Mutating a minibinder against a Copia-like N-terminal domain

The surface this binder covers is a patch of helices and an adjoining loop, where leucines, valines and a phenylalanine mix with polar side chains. It belongs to the retrotransposon Copia-like N-terminal domain-containing protein of Acacia crassicarpa. Every structure and binding outcome here is computed, not measured.

Target sequence: MAGKSTIDVSTISESLASATTLLKGSSNNNGINQVCSIKLDGTNFLIWQTHVLPIIKGHKLEGFTNGTKVCPPSFIKENDVMKPNPALEDWVAADQLLFGWLLNTMSLEVSSQMVVVSTSTGLWEAAKQIARA

Starting binder, a 78-residue minibinder: SMLAILRRLVEAGDQLTALFIMKGIYLEFKDSDPDESDDENRRRMERIIAEQAPDASPETRERYLEASFDILELVRAQ

The two are predicted to dock like this:
């Protein structure tokens, strides 16, 4: 099993559509409504971090950036039957909401380099690596 | 380049939609069959575009579709 792609692509795709709706919503409390005035541009990671982290922490999403909120297994065993794990859907929804919000705080130049990244942890690590380059 | 494609997507609509189309196309096609027909690939791209930009005009959807095929080309070239 390739642990790097444990999340089903269709689940991620559905969550992206939902995240778009929530992020485009104006006054709905189901999304992240705060605006980051700083765009990540490859030179300002520390300043950008100081602006986005309070918002991330206020939504209780920091575990998705540092990897401490671990992705649950896709299936669980109940009464000798393997079934889809409902916790995965919740995890992916939260992760993709944060992912979309974070990606939108990046300049187009930076965000164009994020094509292969699928999770908020991966996005955060890629942002750090661009800052060191 | 991906940046040039992303700028075209933003010009056709808005930044958030552009980013999610780019990401959705990557996810859909990163492990896809390179021998799949253009008609099937178009149908998959159109589904993603409809999900991300349900209110887009036919002209805007066509611009998104053109950009989506360019993204696929980059994904398969590595």
């Amino acid at each position: 099993m390739a642990g790097k792609s444990t999340i089903d692509v269709s689940t991620i795709s559905e969550s992206l559509a939902s995240a778009t709706t929530l992020l485009k919503g104006s006054s709905n409390n189901n999304g992240i409504n705060q605006v980051c005035s700083i765009k990540l541009d490859g030179t300002n990671f520390l300043i950008w971090q100081t602006h986005v982290l309070p918002i991330i922490k206020g939504h209780k999403l920091e575990g998705f950036t540092n990897g401490t909120k671990v992705c649950p297994p896709s299936f669980i065993k109940e009464n000798d039957v393997m079934k889809p794990n409902p916790a995965l859907e919740d995890w992916v929804a939260a992760d993709q909401l944060l992912f979309g919000w974070l990606l939108n705080t990046m300049s187009l130049e930076v965000s164009s380099q994020m094509v292969v990244v699928s999770t908020s942890t991966g996005l955060w690590e890629a942002a750090k690596q661009i800052a060191r380059a | 380049s991906m940046l040039a494609i992303l700028r075209r997507l933003v010009e056709a609509g808005d930044q958030l939609t552009a980013l999610f189309i780019m990401k959705g196309i990557y996810l859909e096609f990163k492990d896809s069959d390179p021998d799949e027909s253009d008609d099937e690939n178009r149908r998959r791209m159109e589904r993603i575009i409809a999900e991300q930009a349900p209110d887009a005009s036919p002209e805007t959807r066509e611009r998104y579709l053109e950009a989506s095929f360019d993204i696929l080309e980059l994904v398969r070239a590595q």

The binder's second helix makes most of the contacts, helped by its first helix and by Gln52 on its third. Mutations are always in the binder, and each mutant is built from and compared with the running best, initially the starting design.

1. Q15E and K23R both lie on helix 2. Gln15 hydrogen-bonds to target Asn104 and touches Leu108, while Lys23 lies against target Leu16 and Phe99 and bonds to the backbone of Val115 and Val117. The pair is predicted to strengthen binding and becomes the running best. Glu15 forms a salt bridge with target Lys39, and Arg23 hydrogen-bonds to target Gln96 while resting on Phe99 and Leu103. Either new polar link could explain the gain.

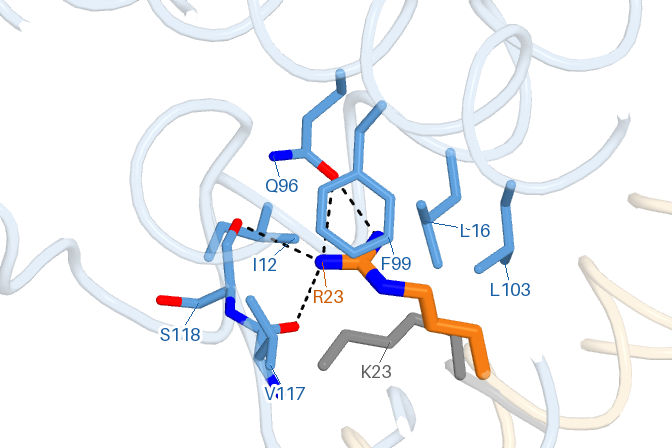
K23R near target Gln96, Phe99 and Leu103, with the old side chain gray, the new one orange and target residues blue. In every panel, a dashed line is a polar contact in that particular model; the text goes by what most predictions agree on, which may be fewer bonds.

2. R7Y changes a helix 1 residue that grazes target Leu108, and R23L replaces the arginine at target Gln96, Phe99 and Leu103. All told, the variant is predicted to bind far more weakly. It cannot be placed reliably, perhaps because leucine has no polar tip for Gln96.

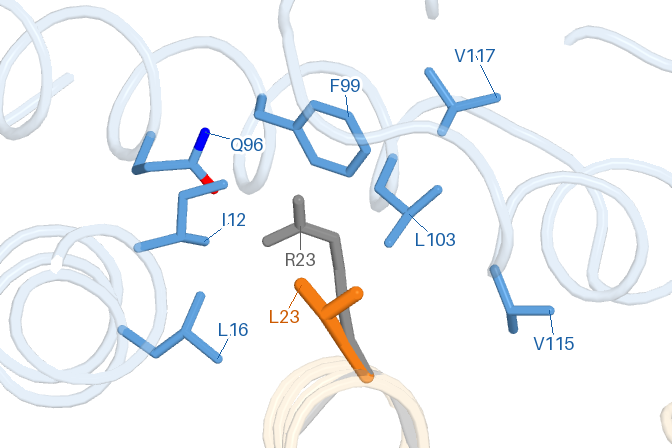
R23L laid onto the earlier design's pose, near target Gln96, Phe99 and Leu103.

3. L16A shortens the leucine touching target Leu23, Lys24 and Asn104, while R23Q replaces the arginine bonded to target Gln96. Against the running best, modelled binding is far weaker. No dependable arrangement emerges; both side chains shrink, which may leave gaps.

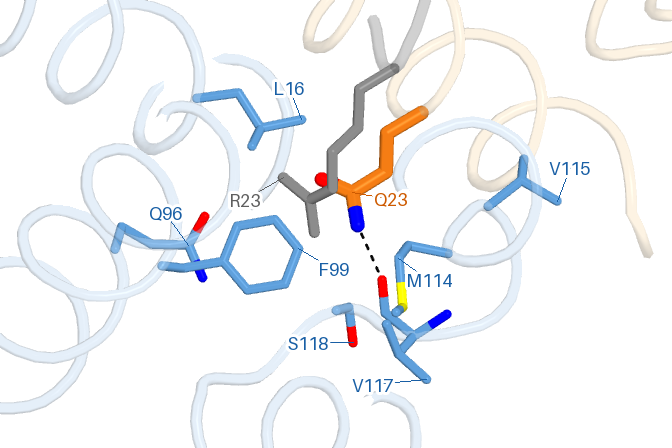
R23Q with target Gln96, Phe99 and Val117.

4. M2I alters the helix 1 methionine against target Ser112 and Val115, and D14W alters a loop residue that brushes target Lys24. With these, computed binding comes out much weaker. The binder sits differently, with Ile2 just reaching target Ala93 and Trp14 against target Leu16, Ala19, Thr20 and Leu23. The tryptophan may compete for the patch that binder Phe20 covered.

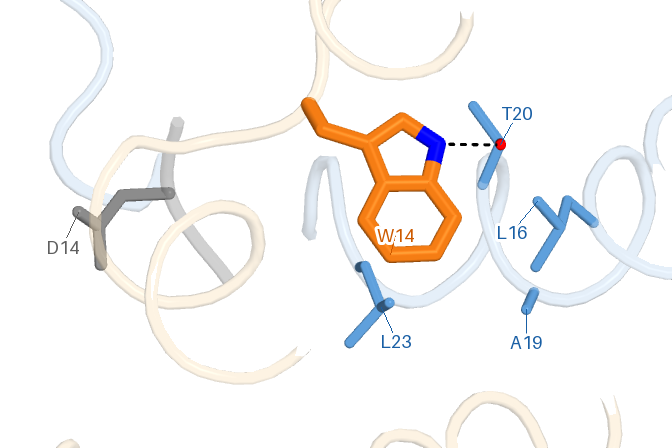
D14W with the old binder laid onto the new pose, near target Leu16, Ala19, Thr20 and Leu23.

5. T17W replaces a threonine hydrogen-bonded to target Lys24, and L19S a leucine against target Leu103 and Asn104. What they produce in the prediction is much weaker binding. The binder's position is uncertain; tryptophan may crowd the interface, or serine may leave Leu103 uncovered.

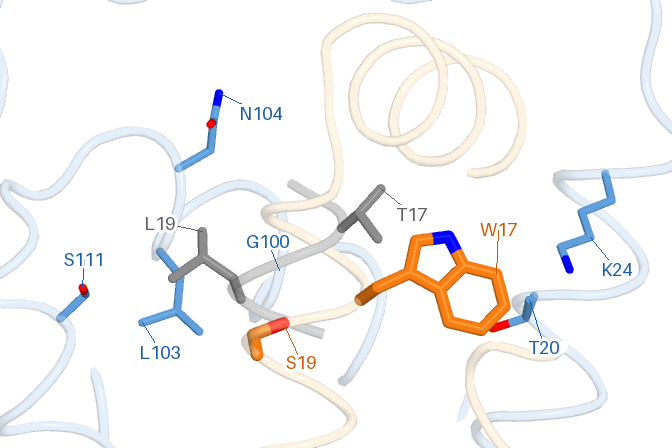
L19S and T17W with target Lys24, Leu103 and Asn104.

6. M22I changes the helix 2 methionine touching target Ser112 and Val115, and R23N changes the arginine at target Gln96 and Phe99. Put simply, the binder is expected to stick far less tightly. No clear complex results. Asparagine may be too short, and branched isoleucine suits a helix less well than methionine.

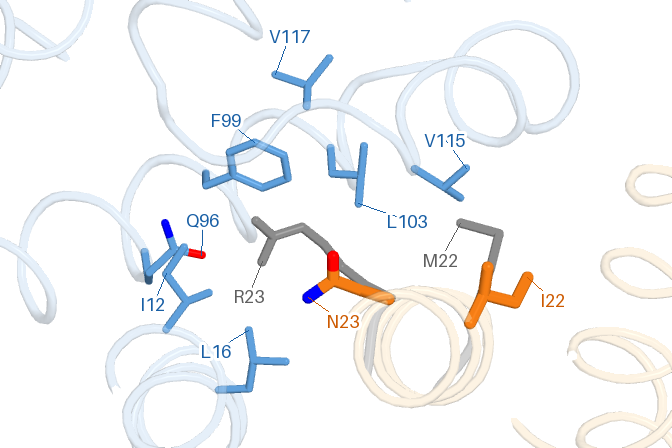
R23N and M22I laid onto the earlier design's pose, near target Gln96, Phe99 and Val115.

7. M2H replaces the methionine at target Ser112 and Val115, and F20T removes a helix 2 ring nestled among target Leu16, Ala19, Thr20, Leu23 and Gly100. Together they greatly weaken predicted binding. His2 keeps only Val115, and the new threonine reaches only target Leu16 and Thr20. Binder Asp14 gains a salt bridge to target Lys24, apparently too little to offset the lost nonpolar contact.

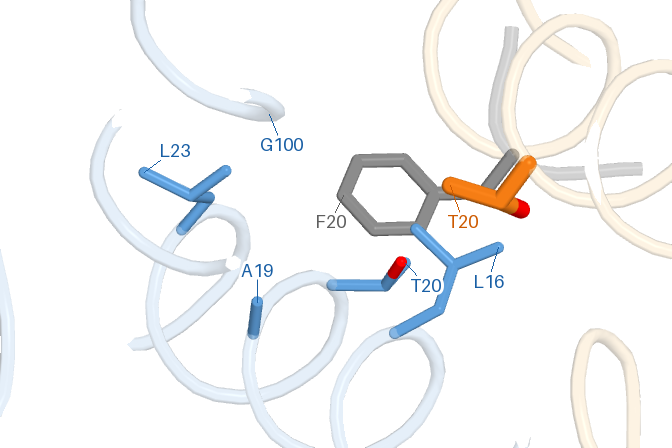
F20T with target Leu16, Ala19, Thr20, Leu23 and Gly100.

8. E15F replaces the glutamate paired with target Lys39, and L16K the leucine beside target Leu23, Lys24 and Asn104. This mutant is computed to bind much more weakly. Its placement is unresolved; a salt bridge is forfeited, and the new lysine may repel target Lys24.

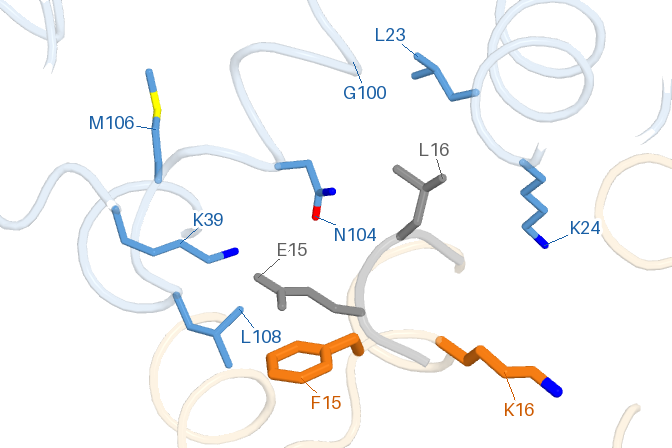
L16K and E15F laid onto the earlier design's pose, near target Lys24, Lys39 and Asn104.

9. L16F enlarges that same leucine, and K30D reverses a helix 2 charge that skims target Val9. Beside the running best, the variant is predicted to be far weaker. With no trustworthy structure, crowding by the ring is only a guess.

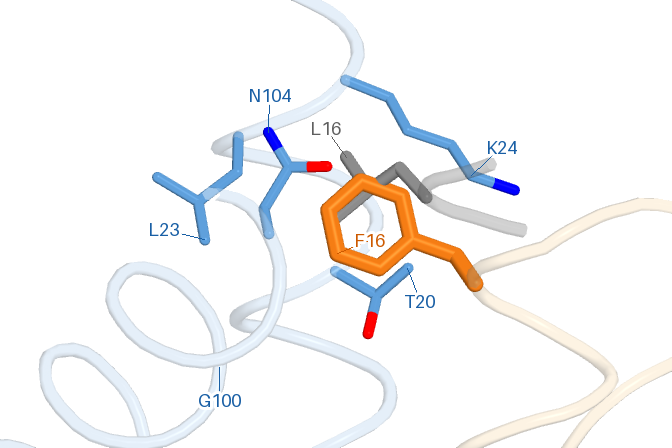
L16F with target Leu23, Lys24 and Asn104.

10. V10A trims a helix 1 valine touching target Leu108, and L19R replaces the leucine on target Leu103 and Asn104. Predicted binding comes out stronger, and this mutant becomes the running best. Ala10 only grazes Leu108. Arg19 keeps the leucine's contacts and hydrogen-bonds to target Asn104, Ser111 and the backbone of Leu103 and Met106. This network plausibly outweighs the arginine's closeness to positively charged target Lys39 and the loss of binder Glu15's salt bridge, though neither mutation is tested alone.

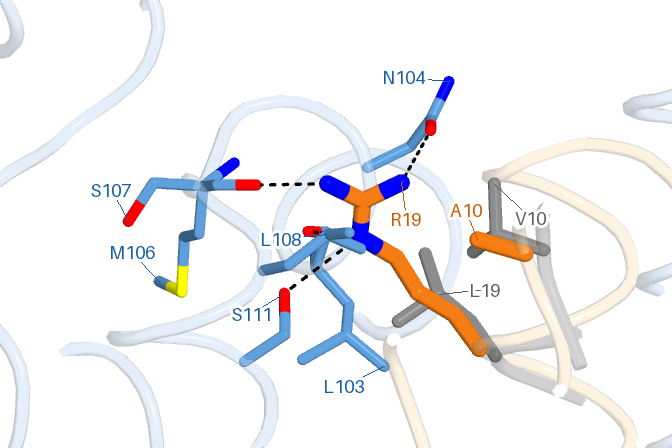
L19R and V10A with target Leu103, Asn104, Met106, Leu108 and Ser111.

11. Y26Q removes a helix 2 ring lying on target Val115 and Val116, and K30S shortens the lysine that brushes target Val9. The modelled result is much weaker binding. Gln26 keeps only Val116, Ser30 has no stable contact, and binder Arg19 loses target Asn104. Glutamine probably covers the valines poorly.

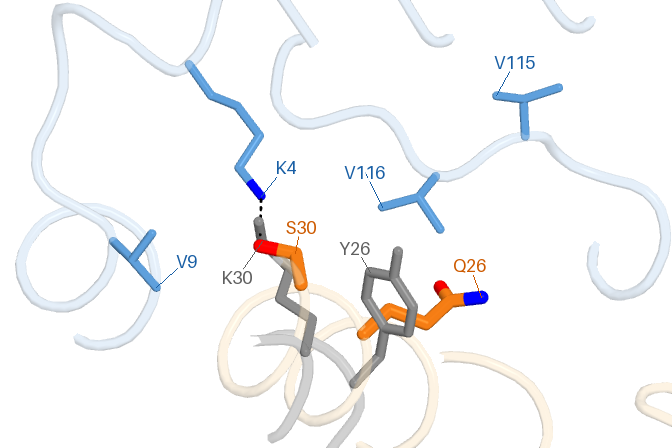
Y26Q and K30S with target Val9, Val115 and Val116.

12. K30Q changes the lysine near target Val9, and Q52F replaces the glutamine hydrogen-bonded to target Thr20. The binder is predicted to stick less tightly. Gln30 still grazes Val9, and Phe52 touches target Leu16, Ala17 and Thr20 but cannot make the side-chain bond. That loss, or binder Arg23 trading target Gln96 for the Val117 backbone, may be responsible.

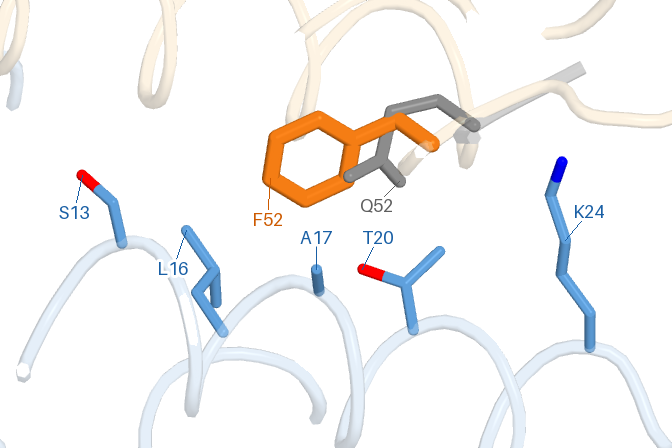
Q52F with target Leu16, Ala17 and Thr20.

13. E15D shortens the glutamate against target Leu108, and Q52D replaces the glutamine bonded to target Thr20 and, through backbone, Lys24. These sharply weaken computed binding. No reliable fit appears; aspartate has less reach and tends to destabilize helices.

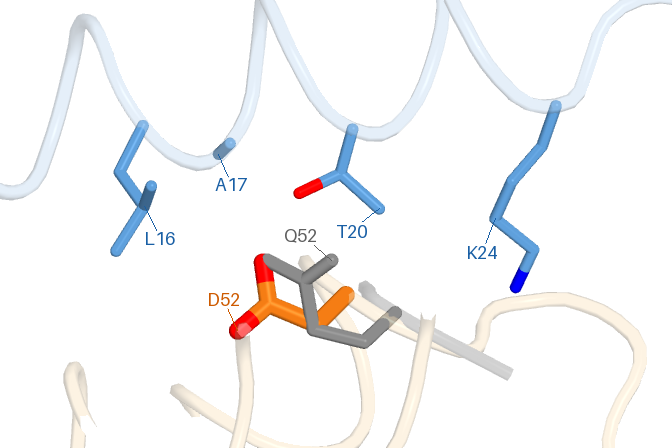
Q52D with target Thr20 and Lys24.

14. R7H changes the arginine grazing target Leu108, and L27M the helix 2 leucine against target Val9. Overall, the variant is expected to bind far more weakly. His7 settles against Leu108, while Met27 leaves Val9 and brushes target Val115 and Ser118. These modest shifts do not clearly explain so large a drop.

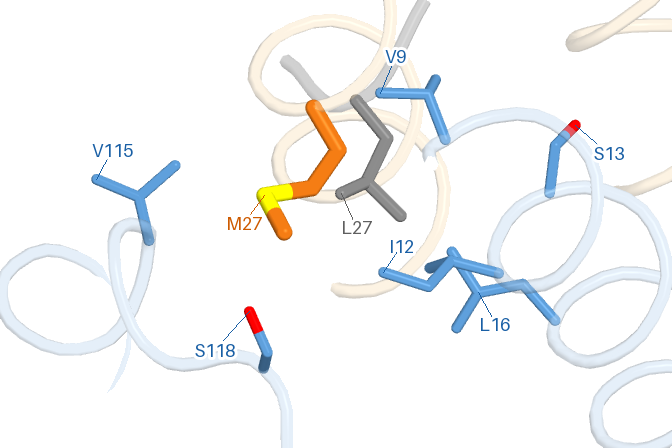
L27M with target Val9, Val115 and Ser118.

15. R19V replaces the arginine bonded to target Leu103, Asn104, Met106 and Ser111, and Y26F takes the hydroxyl off the ring on target Val115 and Val116. Compared with the running best, predicted binding is far weaker. Phe26 keeps both valines, whereas Val19 touches Leu103 and Ser111 without hydrogen bonds, making it the likelier cause.

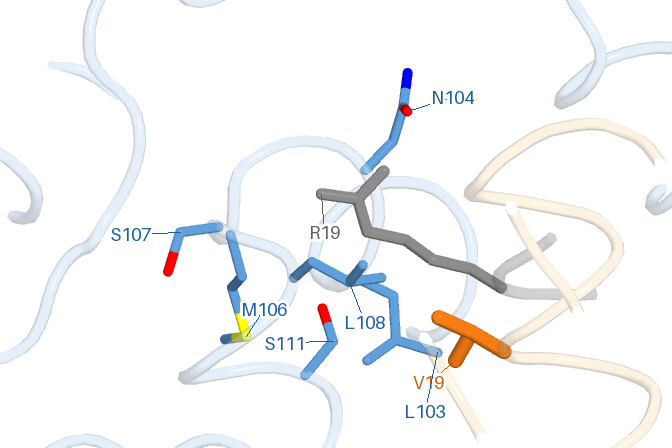
R19V with target Leu103, Asn104, Met106 and Ser111.

16. R23K restores lysine where arginine now touches target Phe99 and bonds to Gln96 and the Ser118 backbone, while Y26L replaces the ring on target Val115 and Val116. Modelled binding comes out much weaker. The complex is poorly defined. Lysine allowed a defined interface in the starting design, so the lost ring may contribute.

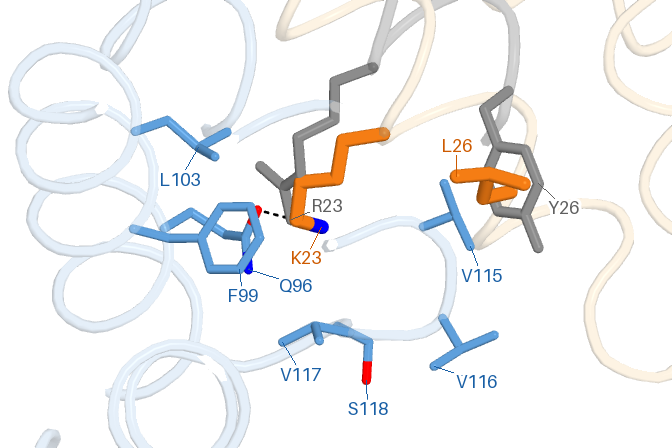
R23K and Y26L with target Gln96, Phe99, Val115 and Val116.

17. Y26F again alters the tyrosine on target Val115 and Val116, now alongside A53D, at a loop residue just touching target Lys24. They produce essentially unaltered predicted binding, and the running best stays. Both positions keep their contacts. The hydroxyl seems dispensable, which points to R19V as the problem in mutant 15.

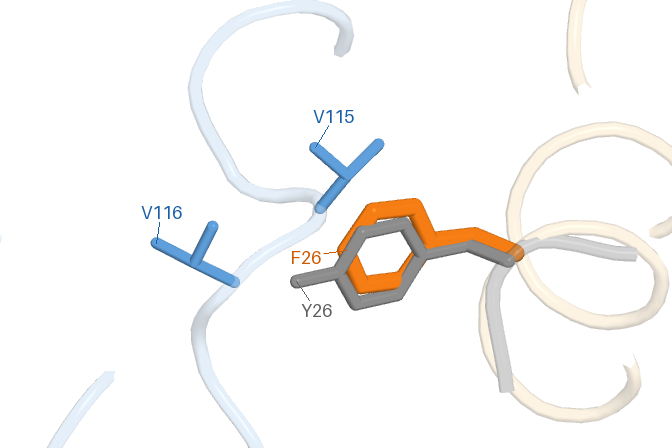
Y26F with target Val115 and Val116.

18. R23T replaces the arginine spanning target Gln96, Phe99 and Ser118, and D31W a loop aspartate grazing target Val9. In short, the binder is predicted to stick far less tightly. It finds no convincing position; threonine probably cannot span that distance, though the tryptophan could also interfere.

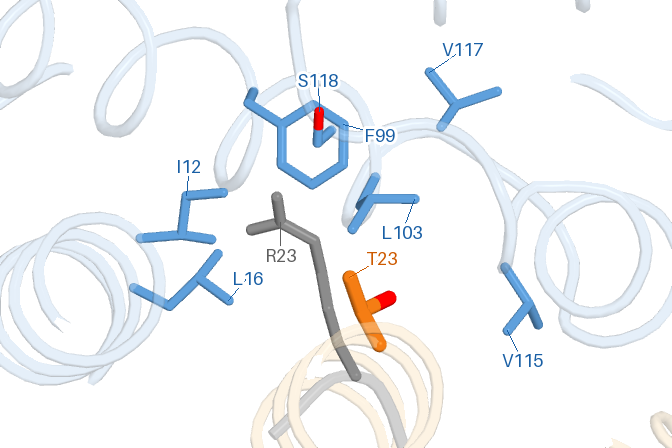
R23T with target Phe99, Val117 and Ser118.

The overall best is mutant 10, carrying V10A, Q15E, L19R and K23R. It is predicted to bind far better than the starting design, with a confidently modelled interface.

Final binder: SMLAILRRLAEAGDELTARFIMRGIYLEFKDSDPDESDDENRRRMERIIAEQAPDASPETRERYLEASFDILELVRAQ

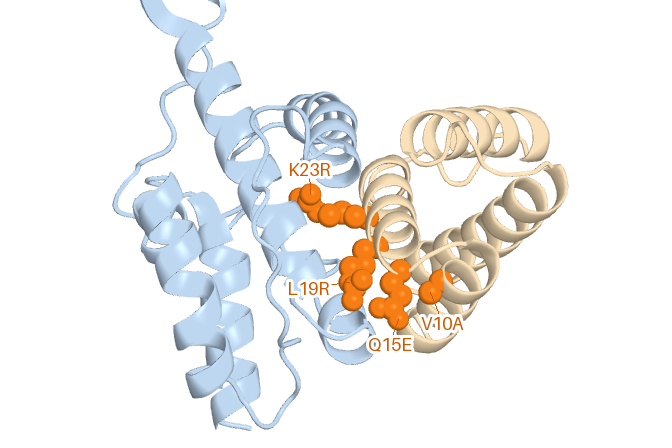
The final complex, with the target pale blue, the binder pale orange and side chains that differ from the start as orange spheres.

Because mutations came in pairs, what this target wants has to be inferred. The predictions favor long arginines at binder positions 19 and 23, whose stems can lie on nonpolar surface while their tips hydrogen-bond: the first around target Leu103, Asn104, Met106 and Ser111, the second at target Phe99, Gln96 and Ser118. They also favor aromatic rings at position 20, against target Thr20, Leu23 and Gly100, and at position 26, where tyrosine or phenylalanine covers target Val115 and Val116.

Around this core, the predictions support keeping binder Leu16 and Leu27, Glu15 beside target Leu108, and the hydrogen bonds of binder Thr17 and Gln52 to target Lys24 and Thr20. Binder Met2, Leu3, Leu6 and Met22 supply nonpolar cover around target Leu108 and Ser112. They disfavor short side chains at 19 and 23, loss of either ring, and tryptophan at 14, 17 or 31, although each of these was seen only alongside another mutation.